Q: The target is a Ktedonobacteraceae protein annotated as polyketide cyclase / dehydrase and lipid transport.

Target sequence: MKVVKTVLIKRPIEDVFTYVTDMKKVTEWTPASEIRQIGSGPICVGACYWQAGEFFGRRLEFTTEITQYEAPRQFGLKSLTGPVTLETLMLFEPSGENTRVTMTGEGEPGGLFKFARSLVSSMLDKQLDAQLEKLKRRLEQDS

Starting minibinder: SNEPFDELVEILANAVKEFDKYSAGKESKEKAAYEKAKKKFLKAYAKGKATKKQMIDVANAIMAFFKPKKGKMADELIFLAIMLVVALNQ

A model of the two together, with the target as the first chain:
Amino acid sequence: MKVVKTVLIKRPIEDVFTYVTDMKKVTEWTPASEIRQIGSGPICVGACYWQAGEFFGRRLEFTTEITQYEAPRQFGLKSLTGPVTLETLMLFEPSGENTRVTMTGEGEPGGLFKFARSLVSSMLDKQLDAQLEKLKRRLEQDS
Amino acid sequence: SNEPFDELVEILANAVKEFDKYSAGKESKEKAAYEKAKKKFLKAYAKGKATKKQMIDVANAIMAFFKPKKGKMADELIFLAIMLVVALNQ
């Protein structure tokens, strides 16, 4: 299954890419409330992070690995643990002085989720919409 | 952006089958509450008359059974039940 969302953010591409890839700020625009790097070193392909957040009264924990990192154009992640395997890719394109962000969420439903593809896809769609709108609001605020 | 109700009914019916397999032989107050909610749901389901309330009651009972439990199957059933409740309340 695959969900694609696009948003226009009224900030330069360097500002948008820097904010999105600042892992200390992931809690400002995603459902995560905690994030920690597993290991050490700079942000790069193969860097891993542990994250936790609350979803509908339940704490979920998962780990991610950076799969693409090409500043200022591409940032990709995959989940290493969790109830659903998910790959996320963000593409950044200049649009005048603004930035067009395209976010693709792609997952293979496993186990019980095979019987609920449309429900999982609908929830992913709503989650990505909410995240991109929050990202836009955060970046377009005076800072 | 709501799922068709009939699709959610079938998803829950499948979750009931999987939960019954997982919870076989596991007696508890939560399992007894689930069995009561399941009976109402399945009776209505057989007639094509399942209601939103019956579905939410079953999904909530599944989630209550897994409260403090961990494991891959538990995580999958819990997340599925959460998504059903969210979809049904839209």

A: All structures and binding effects discussed here are predictions, not measurements.

Q: In binder helix 1, Ile11 rests against the target's Ala116 and Leu119. What does I11L do?

A: It scores below the starting sequence, which remains the parent. No reliable bound arrangement emerges, so the new contacts are unknown. Since the two side chains are the same size, isoleucine's branching may be what matters.

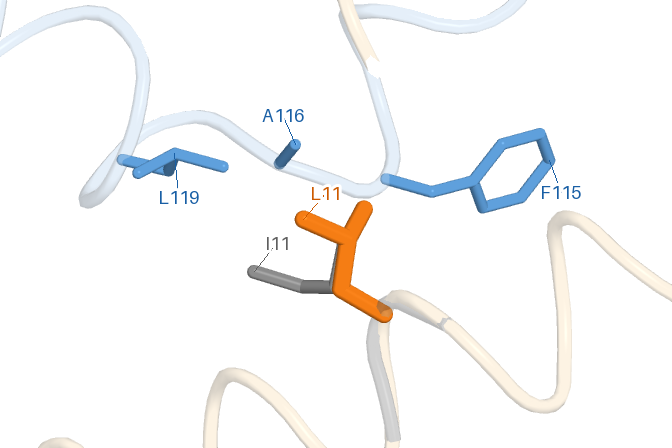
I11L laid onto the parent's pose near target Phe115, Ala116 and Leu119, with the old side chain gray, the new one orange and target residues blue. Only one of the repeated predictions is pictured each time, with dashes for its possible hydrogen bonds; the description keeps to bonds found in a majority of the models.

Q: Glu3, in the binder's opening loop, touches target Leu119 and hydrogen-bonds to Ser122. How does E3V fare?

A: Computed binding goes up, and this candidate becomes the parent sequence. Val3 gives up the hydrogen bond but stays against Leu119, while binder Asn2 gains a hydrogen bond to target Lys126. A compact nonpolar group probably suits the leucine surface better than a charged one.

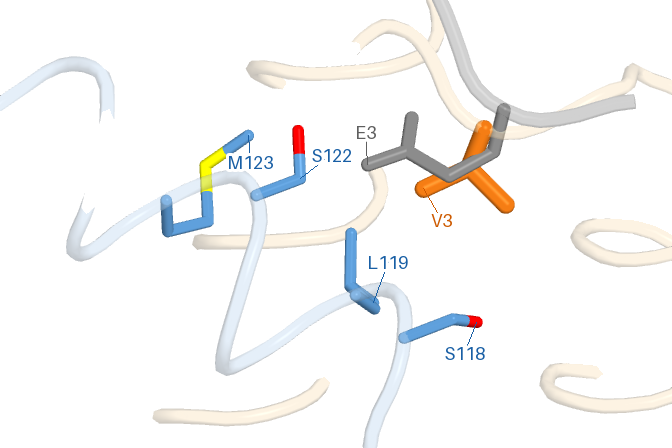
E3V beside target Ser118, Leu119, Ser122 and Met123.

Q: What about I82G? In the parent, Ile82 of binder helix 4 lies against target Phe55 and Phe56.

A: The mutation is expected to enhance affinity greatly, and it is carried forward. Gly82 only grazes Phe56, but the backbones of binder Phe66 and Lys69 now hydrogen-bond to target Arg58. Binder Val3 also reaches target Ser118, while binder Leu8 eases off target Leu119. Removing bulk may let the binder settle around Arg58, outweighing glycine's usual cost in a helix.

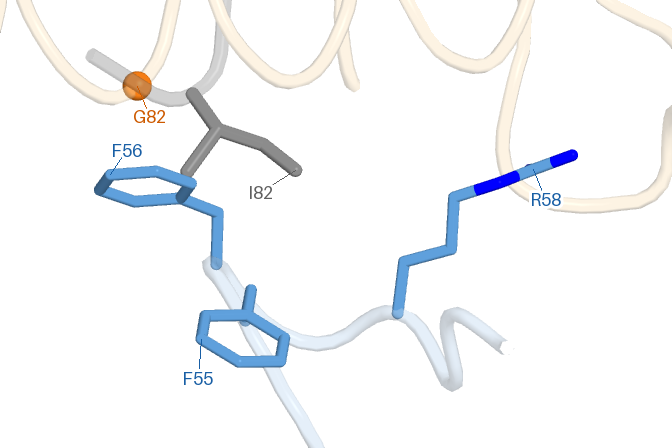
I82G with target Phe55, Phe56 and Arg58.

Q: Ser23 in binder helix 1 has no consistent target contact. Does S23I matter?

A: It is predicted to be neutral, so the parent sequence stands. Isoleucine finds no steady partner either, which likely explains the indifference.

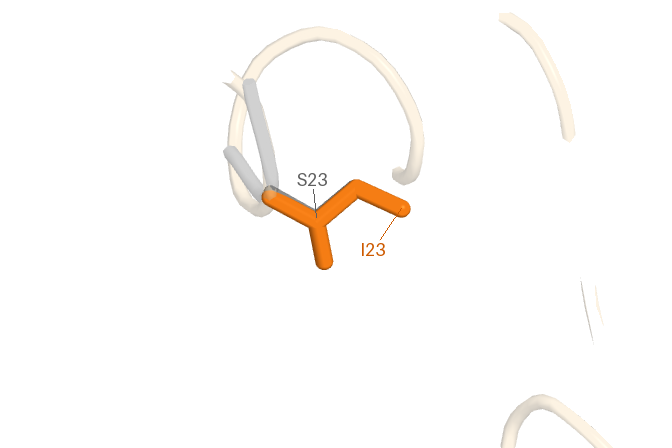
S23I, with no target residue near enough to draw.

Q: L84M changes a residue of binder helix 4 that leans on target Leu119. What follows?

A: Computed binding hardly moves, and Leu84 stays. Methionine only brushes Leu119, suggesting that close packing here contributes little.

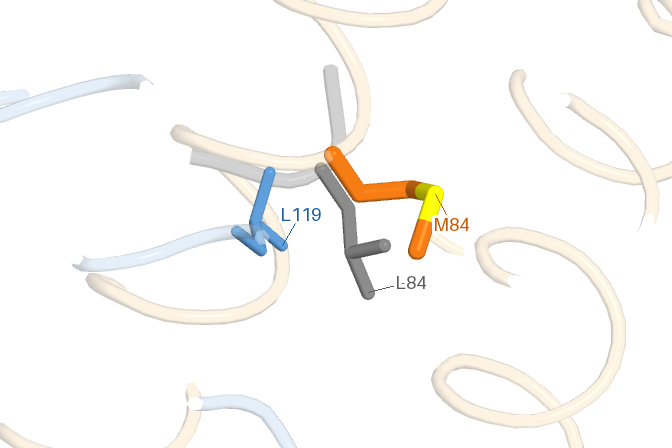
L84M next to target Leu119.

Q: Leu8 in binder helix 1 now just skims target Leu119. What happens with L8W?

A: This candidate scores far below the parent and is set aside. It cannot be placed on the target with confidence, so contacts offer no explanation. One possibility is that the large indole ring disturbs the binder's own packing.

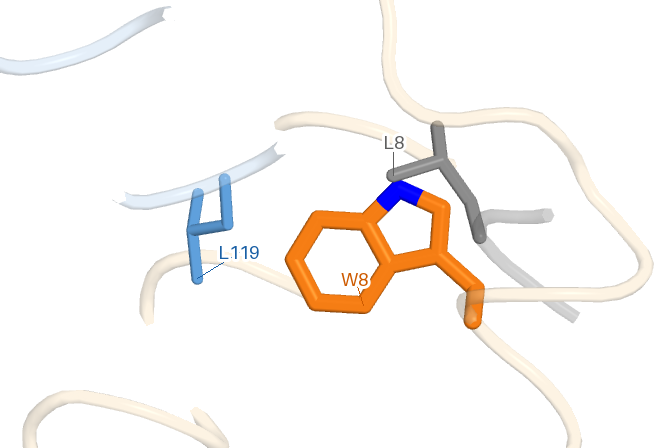
L8W near target Leu119.

Q: Binder Val3 sits against target Ser118 and Leu119. How does V3H compare?

A: Computed binding goes down sharply, so valine is retained. His3 keeps both partners and also touches and hydrogen-bonds to target Ser122, but binder Asn2 and Gln90 lose their contacts with target Lys126. Both glutamate and histidine bond to Ser122 yet trail valine, which suggests that a small nonpolar side chain matters more than that bond.

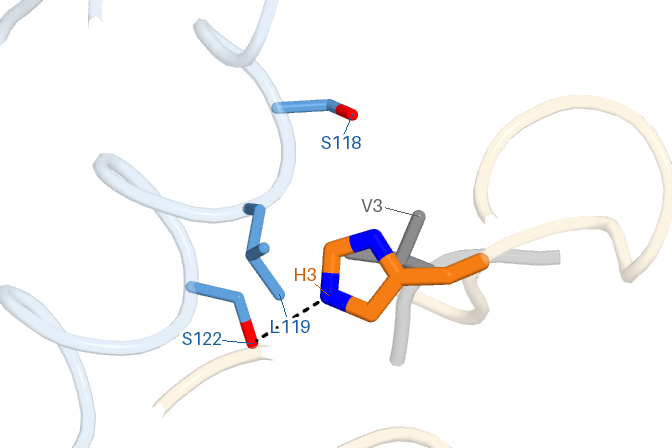
V3H alongside target Ser118, Leu119 and Ser122.

Q: Met83 in binder helix 4 nestles among target Phe56, Phe113, Leu119, Val120 and Met123. What is the prediction for M83D?

A: It is predicted to be deleterious, and Met83 remains. Asp83 keeps only Leu119 and Met123, although binder Ile11 and Glu18 pick up target Phe115. A short, charged side chain probably underfills this hydrophobic pocket and pays a penalty for shedding water.

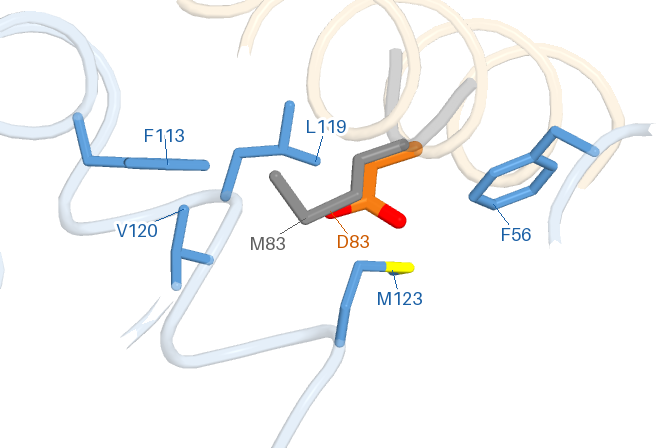
M83D among target Phe56, Phe113, Leu119, Val120 and Met123.

Q: At the binder's N-terminus, Ser1 makes a backbone hydrogen bond to target Ser122. And S1R?

A: It scores level with the parent sequence and is not adopted. Arg1 makes the same bond, which presumably needs no particular side chain.

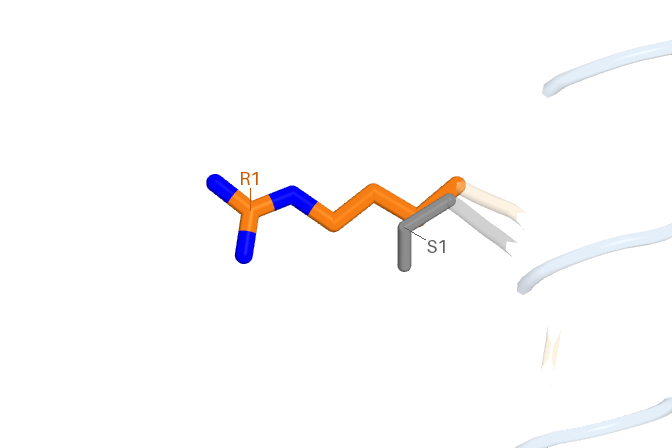
S1R, with no target residue within drawing range.

Q: Glu76 in binder helix 4 contacts target Leu112 and Phe113 and hydrogen-bonds to the Leu112 backbone. What comes of E76Y?

A: The mutation is expected to reduce affinity, so glutamate stays. Tyr76 retains only Phe113. Binder Ile11, Ala15 and Glu18 gain contact with target Phe115, but other contacts with target Leu112, Ser118 and Arg58 lapse. The glutamate's hydrogen bond may help hold the binder in register.

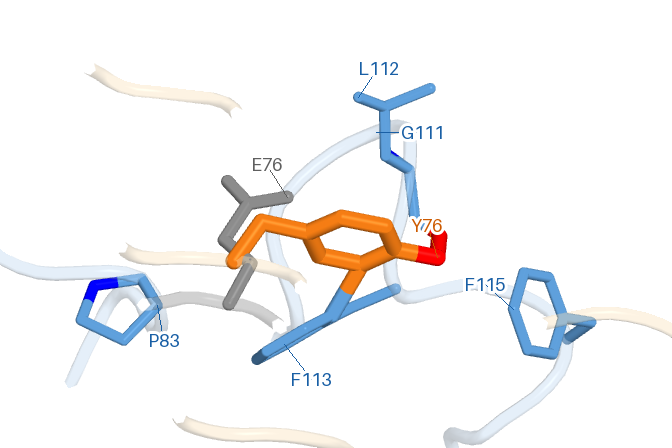
E76Y with target Pro83, Gly111, Leu112, Phe113 and Phe115.

Q: Lys69, in a binder loop, hydrogen-bonds through its backbone to target Arg58. What does K69L change?

A: Computed binding is essentially unchanged, and the parent is kept. Leu69 preserves the backbone bond, so the lysine's charge seems dispensable.

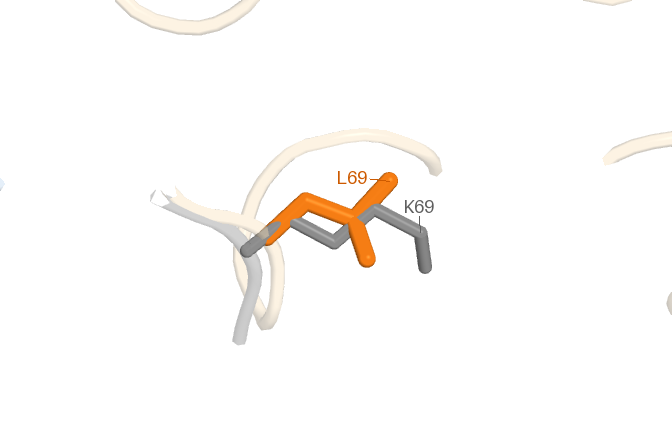
K69L, with no target residue close enough to show.

Q: Nearby, binder loop residue Gly71 lightly touches target Arg58. How does G71Y do?

A: It is predicted to be strongly deleterious and is dropped. Tyr71 has no stable target contact. Arg58 loses its hydrogen bond with binder Lys69 and a salt bridge with binder Asp75, and binder Val3 leaves target Ser118. Glycine may permit a loop shape that arranges Arg58's partners.

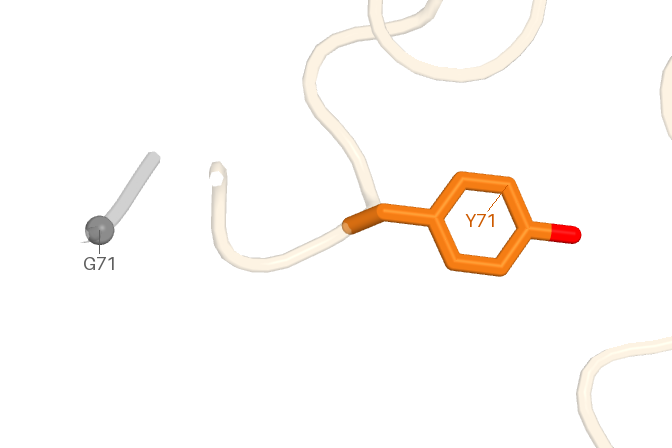
G71Y, with the old binder laid onto the new pose and no target residue near enough to draw.

Q: Met73 in binder helix 4 rests on target Leu112. What about M73Y?

A: The two score about alike, so Met73 is retained. Tyrosine also lies against Leu112, which apparently accepts either a flexible chain or an aromatic ring.

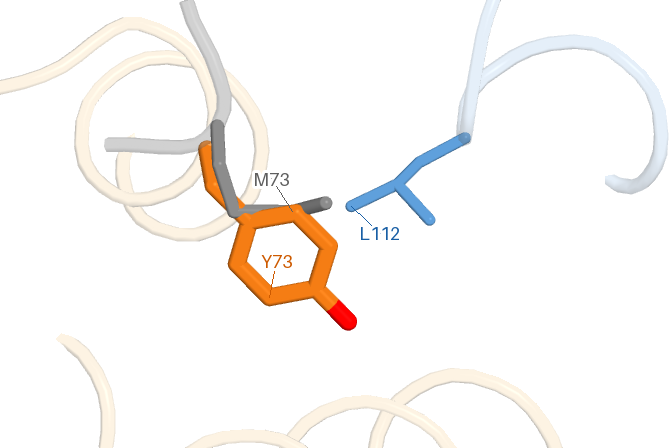
M73Y beside target Leu112.

Q: Its binder neighbour Ala74 makes glancing contact with target Arg58. What is the effect of A74L?

A: It is expected to reduce affinity substantially, and alanine stays. Leu74 makes no lasting target contact, though binder Leu8 regains target Leu119. The contacts do not explain so large a drop, but leucine may crowd the binder's structure near Arg58.

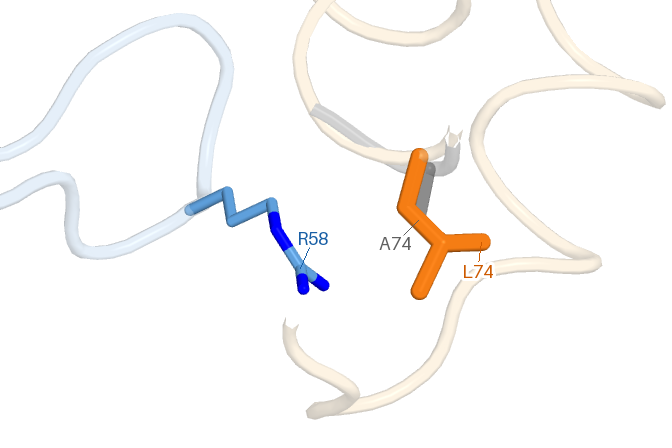
A74L near target Arg58.

Q: Ile78, also in binder helix 4, presses against target Arg58. Where does I78G land?

A: It scores above the parent sequence and replaces it. Gly78 scarcely reaches Arg58. Binder Met63, Ile11 and Leu8 gain contacts with target Gly57, Phe115 and Leu119, respectively, while binder Val3 loses target Ser118. As at position 82, less bulk plausibly lets this part of the target sit closer.

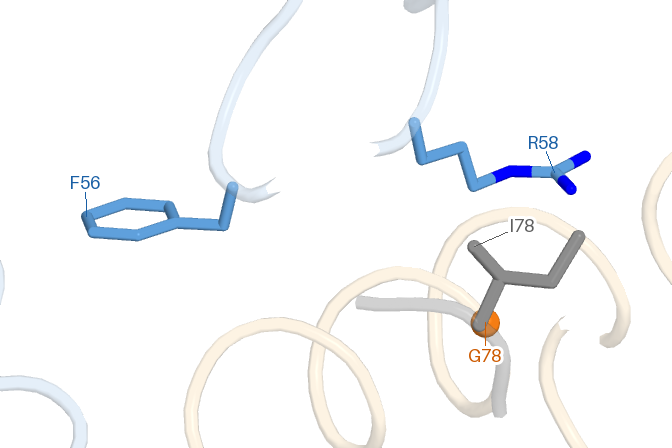
I78G with target Phe56 and Arg58.

Q: Asn14 in binder helix 1 touches target Phe115. How is N14K judged?

A: It is predicted to be neutral and is not carried forward. Lys14 still meets Phe115, perhaps through its aliphatic stem. Binder Leu80 loses contact with target Ala116 at no evident cost.

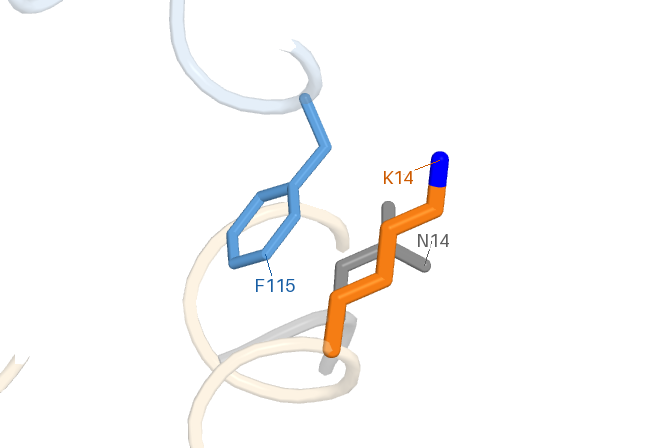
N14K next to target Phe115.

Q: Phe79 in binder helix 4 contacts target Phe55, Phe56, Leu60, Pro83 and Phe113. What results from F79L?

A: Computed binding goes up, making this the new parent. Leu79 keeps all those partners. Binder Asp75 gains target Pro83 and binder Val3 regains target Ser118, while binder Leu8 and Leu80 lose target Leu119 and Ala116, respectively. Leucine may fit the same hydrophobic pocket with less crowding.

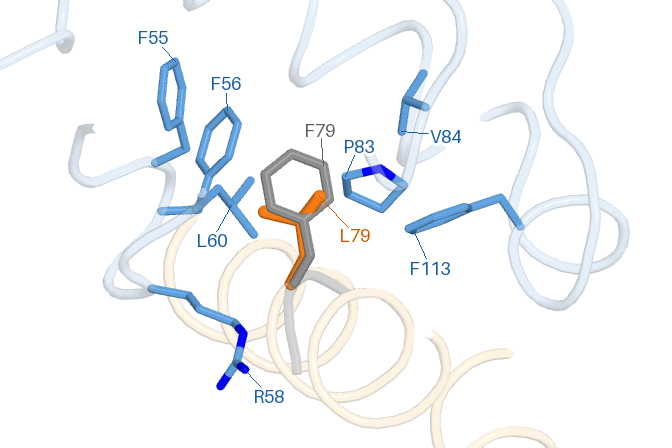
F79L among target Phe55, Phe56, Arg58, Leu60, Pro83, Val84 and Phe113.

Q: Which candidate ranks highest overall?

A: The one combining E3V, I78G, F79L and I82G. It scores far above the start, and its interface is predicted with confidence.

Its sequence: SNVPFDELVEILANAVKEFDKYSAGKESKEKAAYEKAKKKFLKAYAKGKATKKQMIDVANAIMAFFKPKKGKMADELGLLAGMLVVALNQ

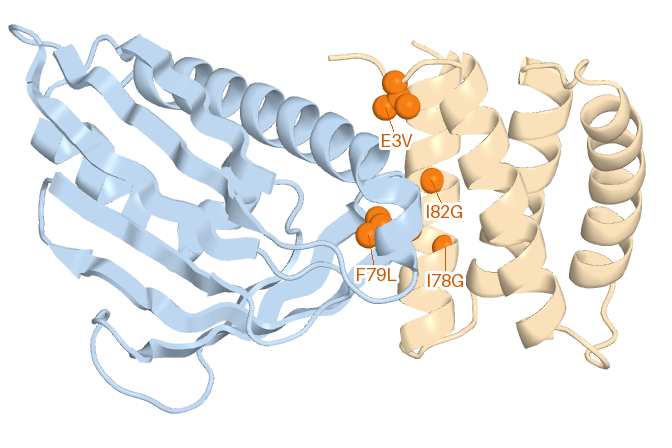
The final complex, with the target pale blue, the binder pale orange and side chains that differ from the start as orange spheres.

Q: What does this target want from a binder?

A: The predictions favor a hydrophobic core on binder helix 4. Leucine is preferred to phenylalanine at position 79, against target Phe55, Phe56, Leu60, Pro83 and Phe113, and methionine to aspartate at 83, against target Phe56, Leu119, Val120 and Met123. Beta-branched, nonpolar Val3 and Ile11 on the binder also cover target Leu119.

Around target Phe56 and Arg58, they favor room: glycine at binder positions 71, 78 and 82, and alanine at 74. Arg58 is then held by backbone hydrogen bonds and a salt bridge with binder Asp75. Binder Glu76 supplies another polar anchor, to the backbone of target Leu112.

Binder positions 1, 14, 23, 69, 73 and 84 tolerate the mutations tried. The predictions argue against bulky side chains near Arg58, polar residues at binder position 3, tryptophan at 8, leucine at 11, tyrosine at 76 and a buried charge at 83.